The target is the bacterial putative toxin Y4kP.

Target sequence: MSRKRIRWTLRALRRLDEIGAYIEKDDPDAAARVVARIGTAVDALAEYPASGRPGRIKSTRELVLADIPYIIPYRISRDVEILTVMHAHQQWPQVL

Starting antibody Fv, numbered sequentially along each chain: VH: QVQLVQSGAEVKKPGASVKVSCKAFGYNSSRDNIHWVRQAPGQGLEWVGWIYFTLAVTNYAQKFQGRVTMTRDTSISTAYMELSRLRSDDTAVYYCARFKLSDGDINIWGQGTMVTVSS VL: DIQMTQSPSSVSASVGDRVTIACRASESVGNELNWYQQRPGKAPQLLIYAASNLHSGVPSRFSGSGSGTDFTLTINSLQPEDFATYYCQQEHGFDSTFGGGTKLEIK

Predicted structure:
């Protein structure tokens, strides 16, 4: 199977930046590791797009990171579309 | 002070390539989202694409797919835009800009780089 | 690509006037719409982000409204420094696009 292209929404990048900035206030090295960990997890969806669970919002899937408290809602179309990045305890929007 | 400084004006012939640099000063650029926007003489703004520094993730406007490459060098806080197979209608001022990504009230534009494509 | 249509393309107005500029998106962009001012020979500068939030240092005579597909920039009581070109920009989804611009000229 060919790899699918990964596309990030600007919203997803804003959320990733917010997460990095929040952690960086206390621990810049941890901020870098968390952002890189999320990036690596998302990149794996290029080969295994269906590896996330069915999403809370219709027509979406969720990549759940067991080692850090983040969930990555995404959609599979021609591409893998990264919709946002959520903290596991964060209130979910009704529309992605 | 916080700023984006771009490389100098370029004069190119059709068919050539150009690479414009955009260096960040006075802030942490490791998580930058740098946009490239061009403006032909007397015309409006046209988005070319963006690059997110941390992951080197890019998106390009469809009309530039296959002709533009955006890269970065995080060690010197510099973004690059390379446009290939130039034509006369690529003549424009090319801006880099950091658009606001998160809380924090930063929106910074470089000074612009004039690229002139003529025979 | 989401198309952004600005209207009018130009406006003549006097100092003290109230001016509105419209921006329409070809599909919903939620509130992910920005407004920029560009003075001749200068880089654009952010005025409004997320449809209605004033950027730091922008005078309160500027306001933005709208959501979805229809957006408005309003300038109350025009000042001499407000004669410039104004652009809307969507940041929804994966790409960004600008409107065609509205040139605001002194009558």
């Amino acid at each position: 199977m060919s790899r699918k292209r990964i596309r990030w929404t600007l919203r997803a990048l804003r959320r990733l930046d917010e997460i990095g900035a929040y952690i960086e206030k206390d621990d810049p090295d941890a901020a870098a590791r968390v952002v890189a960990r999320i990036g690596t997890a998302v990149d794996a969806l290029a080969e295994y797009p269906a590896s996330g669970r069915p999403g809370r919002i219709k027509s979406t899937r969720e990549l759940v990171l067991a080692d850090i408290p983040y969930i990555i809602p995404y959609r599979i179309s021609r591409d893998v579309e990264i919709l946002t990045v959520m903290h596991a305890h964060q209130q979910w929007p009704q529309v992605l | 002070q916080v700023q984006l400084v771009q490389s100098g004006a370029e004069v190119k012939k059709p068919g050539a390539s150009v690479k414009v640099s955009c260096k960040a000063f006075g802030y942490n650029s490791s998580r930058d989202n740098i946009h490239w926007v061009r403006q032909a003489p007397g015309q409006g703004l046209e988005w070319v694409g963006w690059i997110y520094f941390t992951l080197a993730v890019t998106n390009y406007a469809q009309k530039f797919q296959g002709r533009v490459t955006m890269t970065r060098d995080t060690s010197i806080s510099t973004a690059y835009m390379e446009l290939s197979r130039l034509r006369s209608d690529d003549t424009a001022v090319y801006y880099c800009a950091r658009f606001k990504l998160s809380d924090g009230d930063i929106n910074i534009w470089g000074q612009g780089t004039m690229v002139t494509v003529s025979s | 690509d989401i198309q952004m249509t600005q209207s009018p393309s130009s406006v003549s107005a006097s100092v003290g006037d109230r001016v509105t500029i419209a921006c329409r998106a070809s599909e919903s962009v939620g509130n992910e719409l920005n407004w920029y001012q560009q003075r001749p020979g200068k880089a654009p500068q952010l005025l409004i982000y997320a449809a209605s939030n004033l950027h730091s240092g922008v005078p309160s005579r500027f306001s933005g409204s709208g959501s979805g597909t229809d957006f408005t920039l309003t300038i109350n009581s025009l000042q001499p420094e407000d004669f410039a070109t104004y652009y809307c920009q969507q940041e929804h989804g994966f790409d960004s696009t600008f409107g065609g611009g509205t040139k605001l000229e002194i009558k």

All structures and outcomes here are computed predictions, unverified by measurement.

## Round 1

VH N28H and VH T54P replace residues that graze target E24 and rest against target V35, respectively. True or false: the variant binds less tightly than the starting design?

False; it is predicted to bind more tightly, and becomes the parent sequence for further mutations. The histidine has no lasting contact and the proline only brushes V35, so contacts do not explain the gain. Proline may stiffen CDR-H2.

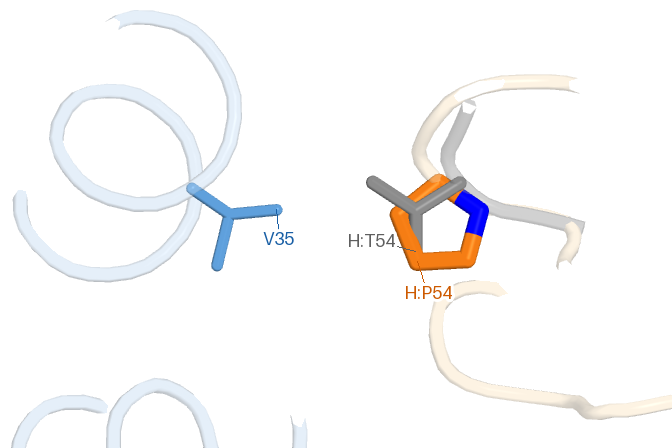
VH T54P beside target V35, with the old side chain gray, the new one orange and target residues blue. Throughout, dashed lines are the polar contacts of just the one model drawn; a bond that most other predictions lack is treated as absent in the text.

## Round 2

VH L101 lies against target R14 and D17, while VL G93 shares a backbone hydrogen bond with target L10. Would you say VH L101F with VL G93S pushes affinity up or down?

Neither, the prediction suggests, so the parent sequence stays. Phenylalanine also reaches target L10 and L13, but serine loses the backbone bond. The changes may offset each other.

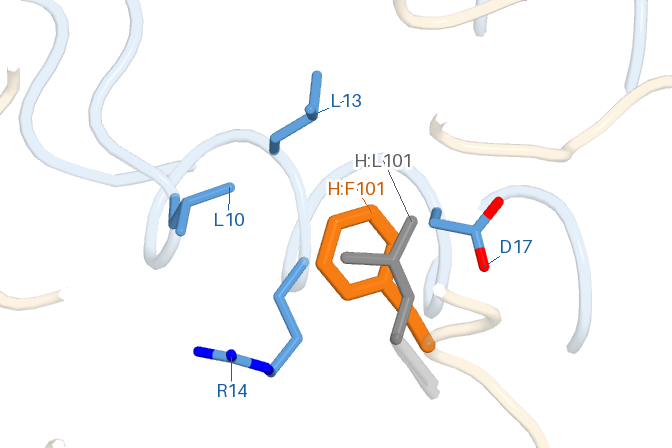
VH L101F among target L10, L13, R14 and D17.

## Round 3

VH L55 touches target W8, V35 and G39, and VL E32 forms a salt bridge with target R14. Does a variant with VH L55Y and VL E32Q retain less affinity than the parent sequence?

Yes, it is predicted to retain less, and is dropped. Tyrosine keeps only V35, glutamine merely skims target R11, and the VL G93 backbone bond disappears. Losing nonpolar contact and a charge pair together may be the cause.

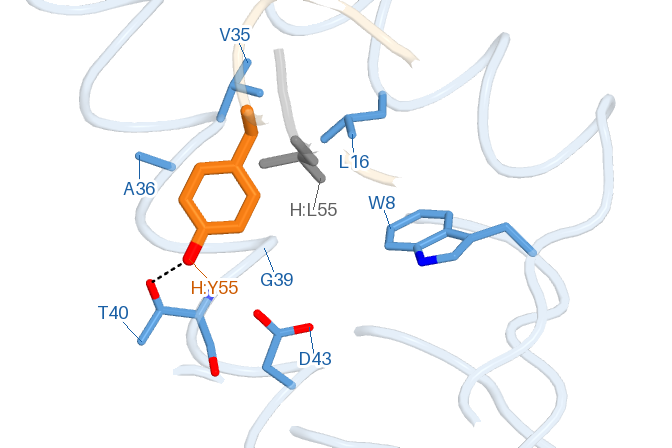
VH L55Y near target W8, V35 and G39.

## Round 4

VH L55Q alters the same leucine, and VH L101W alters the one against target R14 and D17. In which direction do they push binding?

Downward, as modelled. Tryptophan adds target L13, but glutamine sits only loosely by target V35, A36 and G39. A polar amide probably suits that nonpolar helix face poorly, though either mutation could be responsible.

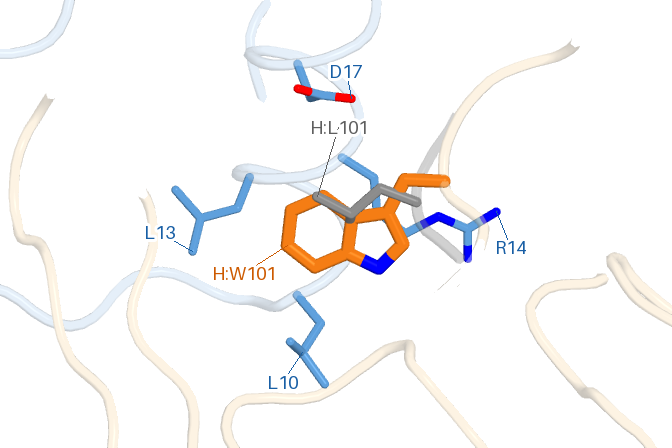
VH L101W with target L10, L13, R14 and D17.

## Round 5

VH Y52 meets target L13 and L16, while VL F94 covers target R7, W8, T9 and E81. How do VH Y52I and VL F94S change binding?

They erode predicted binding. Isoleucine keeps only L13, and serine only R7, with which it forms a hydrogen bond. These smaller side chains likely cannot replace the surface that both rings covered.

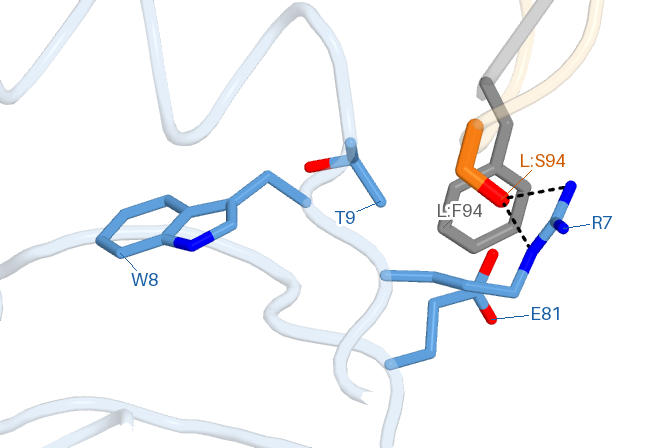
VL F94S beside target R7, W8, T9 and E81.

## Round 6

VH H28N reverts a residue with no stable contact, and VL E91V replaces one that touches target L10 and pairs with target R14. True or false: this variant binds less tightly than the parent sequence?

False; computed binding is tighter, and both mutations carry forward. VH N28 remains free of the target, while valine gives up the salt bridge and only grazes L10. The contacts offer no explanation, though burying a charge beside leucine may have been costly.

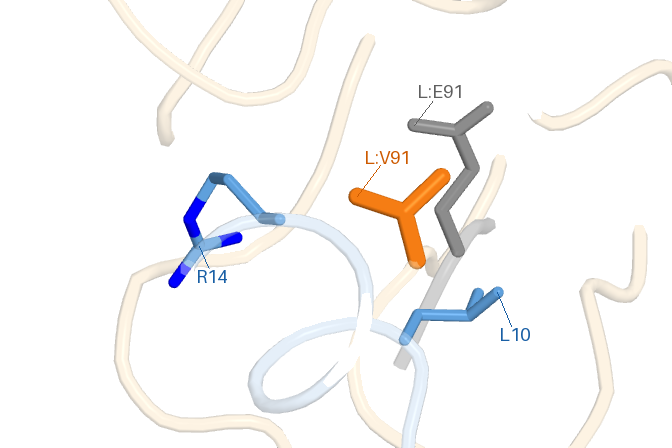
VL E91V near target L10 and R14.

## Round 7

VH L55 now rests on target W8 and G39, while VH D105 has no regular partner. What is your view: do VH L55Y and VH D105Y raise or lower affinity?

Predicted affinity hardly moves, so neither is kept. VH Y55 meets target A36 and G39 and hydrogen-bonds to target T40, while VH Y105 stays unengaged. New hydrogen bonds may balance the loss of VL bonds to target R14 and L10.

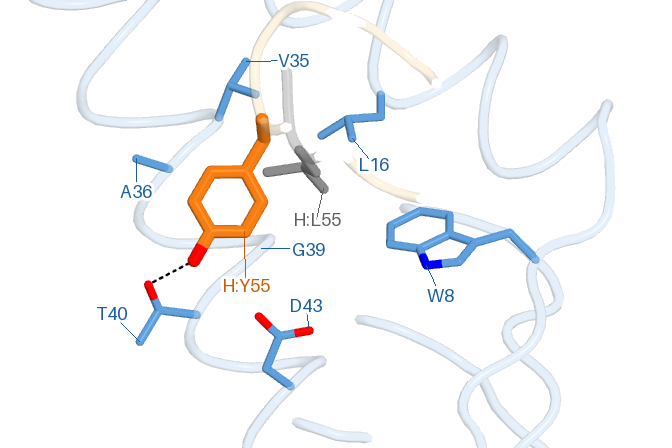
VH L55Y with target W8, A36, G39 and T40.

## Round 8

VH N28 has no steady hold on the target, and VL G93 bonds to the backbone of target L10. Do VH N28E and VL G93F leave less affinity than the parent sequence has?

Yes, less is predicted. The backbone bond survives and glutamate finds no partner, so the contacts leave this loss unexplained.

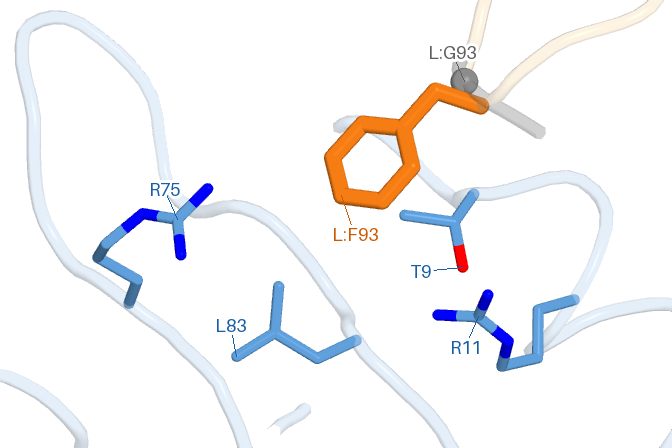
VL G93F among target T9, R11, R75 and L83.

## Round 9

VH D105 makes no lasting contact, and VL D95 just brushes target L10. Which way do VH D105N and VL D95V push binding?

Downward, in the prediction. The replacements engage the target as little as before, though VH W50 loses target W8. Removing two negative charges might weaken attraction to this arginine-rich site.

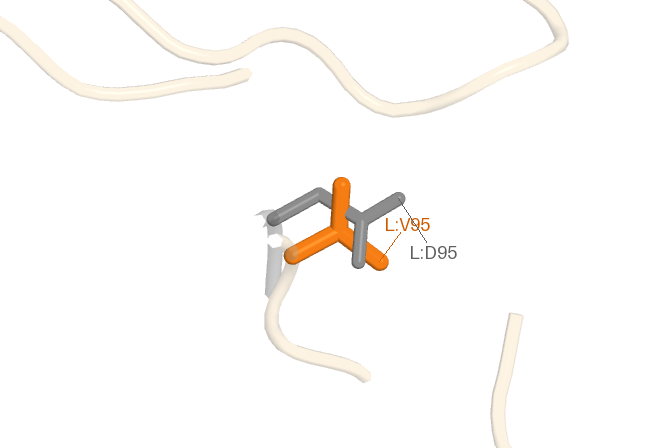
VL D95V, with no target residue close enough to draw.

## Round 10

VH L101 leans on target R14, and VL G93 holds its backbone bond to target L10. Briefly, what do VH L101G and VL G93M do to binding?

They leave modelled binding about as it is, and the parent sequence stands. The new glycine's backbone bonds to target D17, methionine keeps the L10 bond and adds target T9, and VH F99 meets R14. These contacts may compensate for the missing leucine.

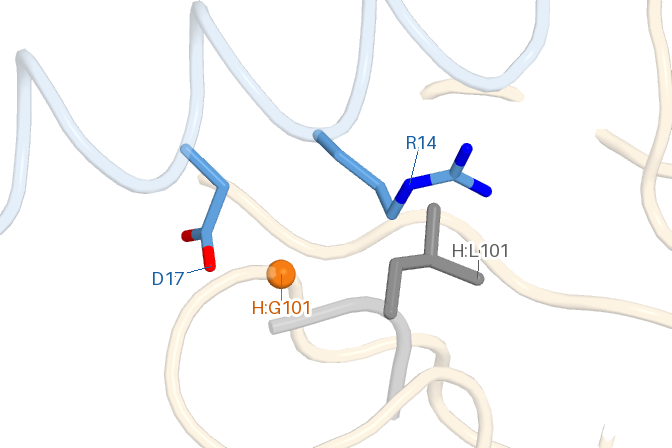
VH L101G near target R14 and D17, with the old binder overlaid on the new structure.

## Round 11

VH S29I changes a residue without a consistent contact, and VL V91T changes one lightly touching target L10. True or false: the variant binds less tightly than the parent sequence?

True, weaker binding is predicted. Isoleucine gains no partner and threonine still grazes L10, so the contacts reveal no cause.

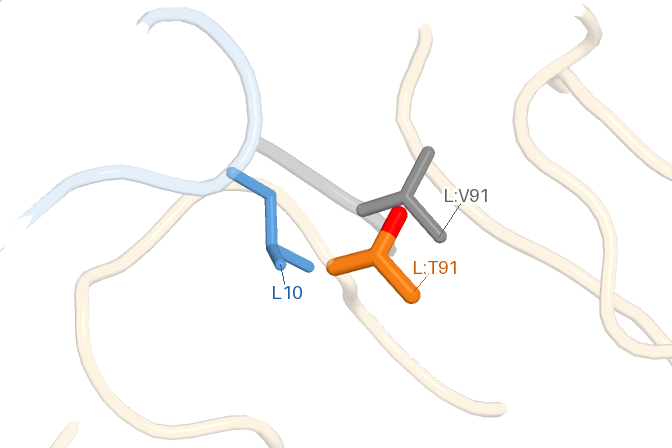
VL V91T beside target L10.

## Round 12

Neither VH G104 nor VH D105, both in CDR-H3, steadily touches the target. Would you expect VH G104L with VH D105A to move affinity up or down?

Up, by the prediction, and this becomes the parent sequence. Leucine settles against target L10 and R14, while alanine stays unengaged. VH Y52 gains a hydrogen bond to target D17, although some contact with target W8 and the VL E32 bridge to R14 are lost. Leucine plausibly fills a gap between L10 and the arginine's hydrocarbon stem, but its effect cannot be separated from alanine's.

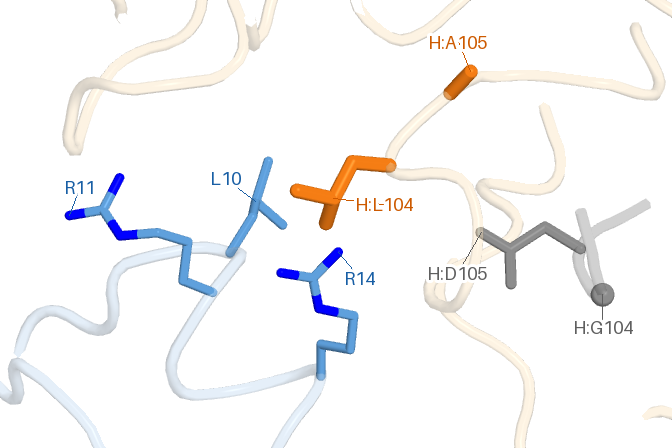
VH G104L and VH D105A near target L10, R11 and R14, with the old binder overlaid on the new structure.

## Round 13

VH Y52 touches target L13 and L16 and bonds to D17, while VH L55 meets target V35 and G39. Does the variant with VH Y52W and VH L55M hold less affinity than the parent sequence?

No, its computed affinity is about the same, and it is not adopted. Tryptophan trades the hydrogen bond for contact with V35, and methionine lies on target A36 and G39. This surface seems to accept other large, mostly nonpolar residues.

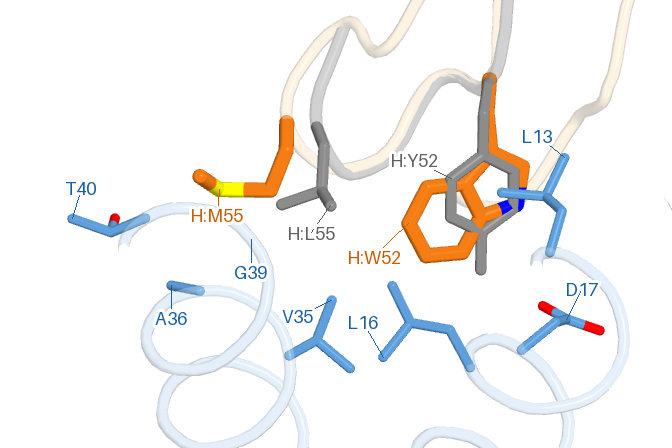
VH Y52W and VH L55M among target L13, L16, D17, V35, A36 and G39.

## Round 14

VH R31 forms salt bridges with target D17 and E24 and touches A21, while VH L104 nestles against target L10 and R14. In which direction do VH R31Q and VH L104N move binding?

Downward, as predicted. Glutamine loses both bridges, and asparagine hydrogen-bonds to R14 but leaves L10. Neutral amides probably replace neither the charge pairing nor the nonpolar fit.

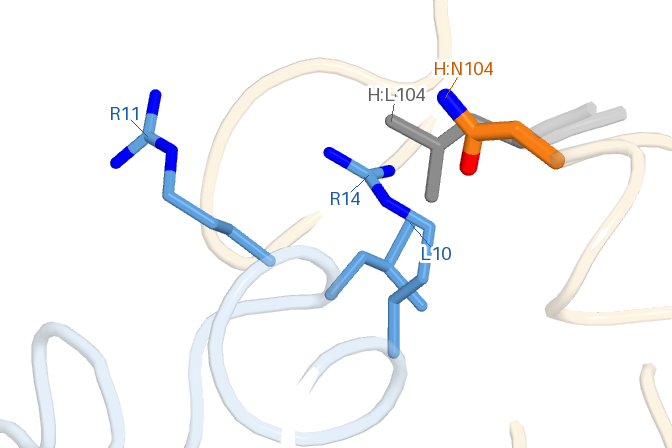
VH L104N beside target L10, R11 and R14.

## Round 15

VL V91 now sits against target L10, and VL F94 spans target R7, W8, T9 and E81. In short, how do VL V91T and VL F94L affect binding?

Expected binding is much the same, so the parent sequence remains. Threonine keeps L10, and leucine keeps all of the ring's partners except W8. Nonpolar bulk may matter more than aromaticity at VL 94.

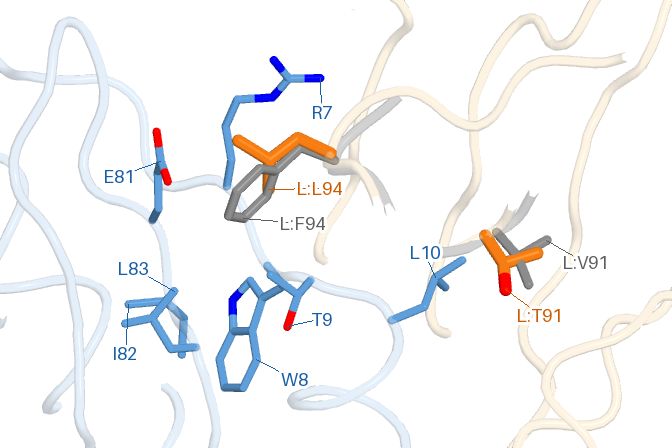
VL F94L and VL V91T with target R7, W8, T9, L10 and E81.

## Round 16

VH R31K replaces the arginine bridging target D17 and E24, and VH V57L enlarges a residue that skims target W8. True or false: the variant binds less tightly than the parent sequence?

False; predicted binding is roughly equal, and neither mutation is retained. Lysine pairs only with E24, while leucine meets W8 more fully. Keeping a positive charge may suffice, perhaps helped by the added contact.

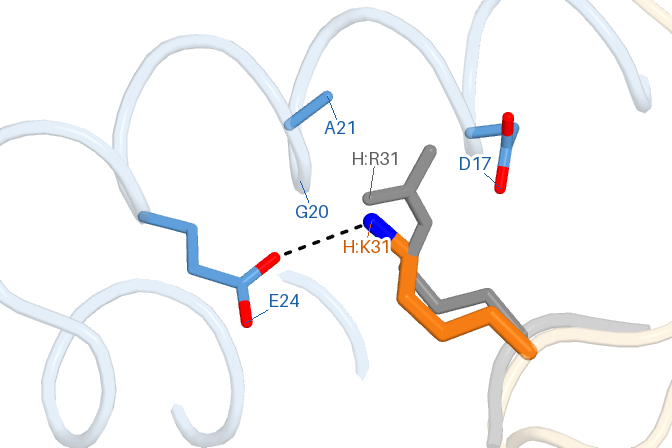
VH R31K near target D17, G20, A21 and E24.

## Round 17

VH N59 hydrogen-bonds to the backbone of target W8, and VH L104 contacts target L10 and R14. In your opinion, do VH N59W and VH L104W send affinity up or down?

Down, according to the model. VH W59 exchanges its bond for contact with target R5 and R7, and VH W104 adds target R11. Meanwhile VH H35 loses L10 and VH Y52 loses target D17, suggesting that the bulky rings unsettle the surrounding fit.

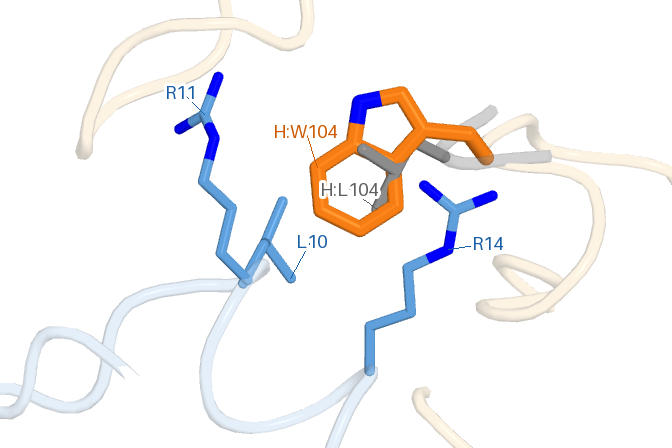
VH L104W among target L10, R11 and R14.

## Round 18

VH S102 lightly touches target R14, and VH L104 rests on both target L10 and R14. Does a variant with VH S102N and VH L104D retain less affinity than the parent sequence?

Yes, its predicted affinity is lower. Asparagine makes only glancing contacts, and aspartate forms a salt bridge with R14 but abandons L10. VH H35 and VH Y52 again lose target L10 and D17, respectively. The charge pair apparently cannot make up for these losses.

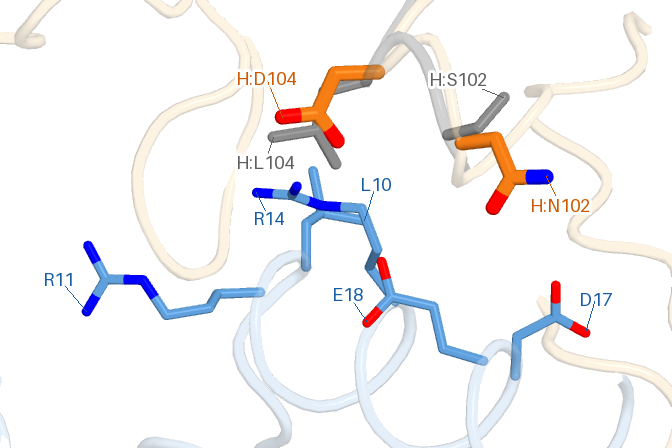
VH L104D and VH S102N with target L10, R11, R14, D17 and E18.

## The resulting design

The best design comes from round 12 and is predicted to bind far better than the start. It carries VH T54P, VH G104L, VH D105A and VL E91V.

Final sequence: VH: QVQLVQSGAEVKKPGASVKVSCKAFGYNSSRDNIHWVRQAPGQGLEWVGWIYFPLAVTNYAQKFQGRVTMTRDTSISTAYMELSRLRSDDTAVYYCARFKLSDLAINIWGQGTMVTVSS VL: DIQMTQSPSSVSASVGDRVTIACRASESVGNELNWYQQRPGKAPQLLIYAASNLHSGVPSRFSGSGSGTDFTLTINSLQPEDFATYYCQQVHGFDSTFGGGTKLEIK

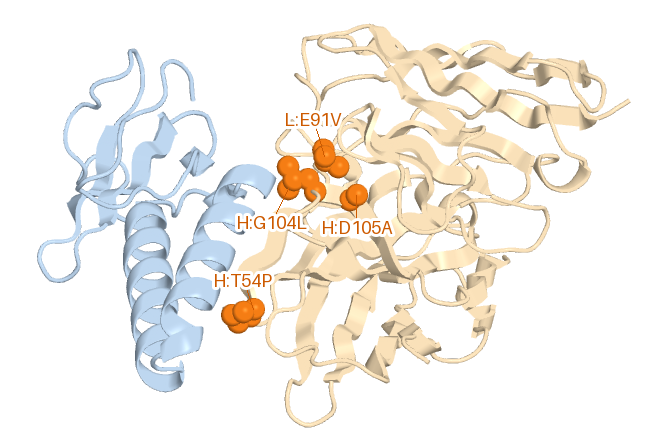
The whole final complex, with the target pale blue, the binder pale orange and side chains that differ from the start as orange spheres.

## What does this target want from a binder?

The predictions favor nonpolar cover for target L10, supplied by VH W50, F99 and L104 and VL V91, alongside VH H35. Along the same helix, they favor an aromatic residue at VH 52 against target L13 and L16, and a positive residue at VH 31 facing target D17 and E24. A sizeable hydrophobic side chain suits VH 55, near target V35 and G39, and also VL 94, over target R7 to T9. VH N59 adds a hydrogen bond to the target's backbone at W8.

Because mutations came in pairs, preferences at single positions are inferences. With that caution, the predictions argue against polar, acidic or very bulky residues at VH 104, glutamine at VH 31 or VH 55, tryptophan at VH 59, and shrinking VH 52 and VL 94 together. Near target R14, they favor a snug nonpolar fit that includes L10 over an extra salt bridge.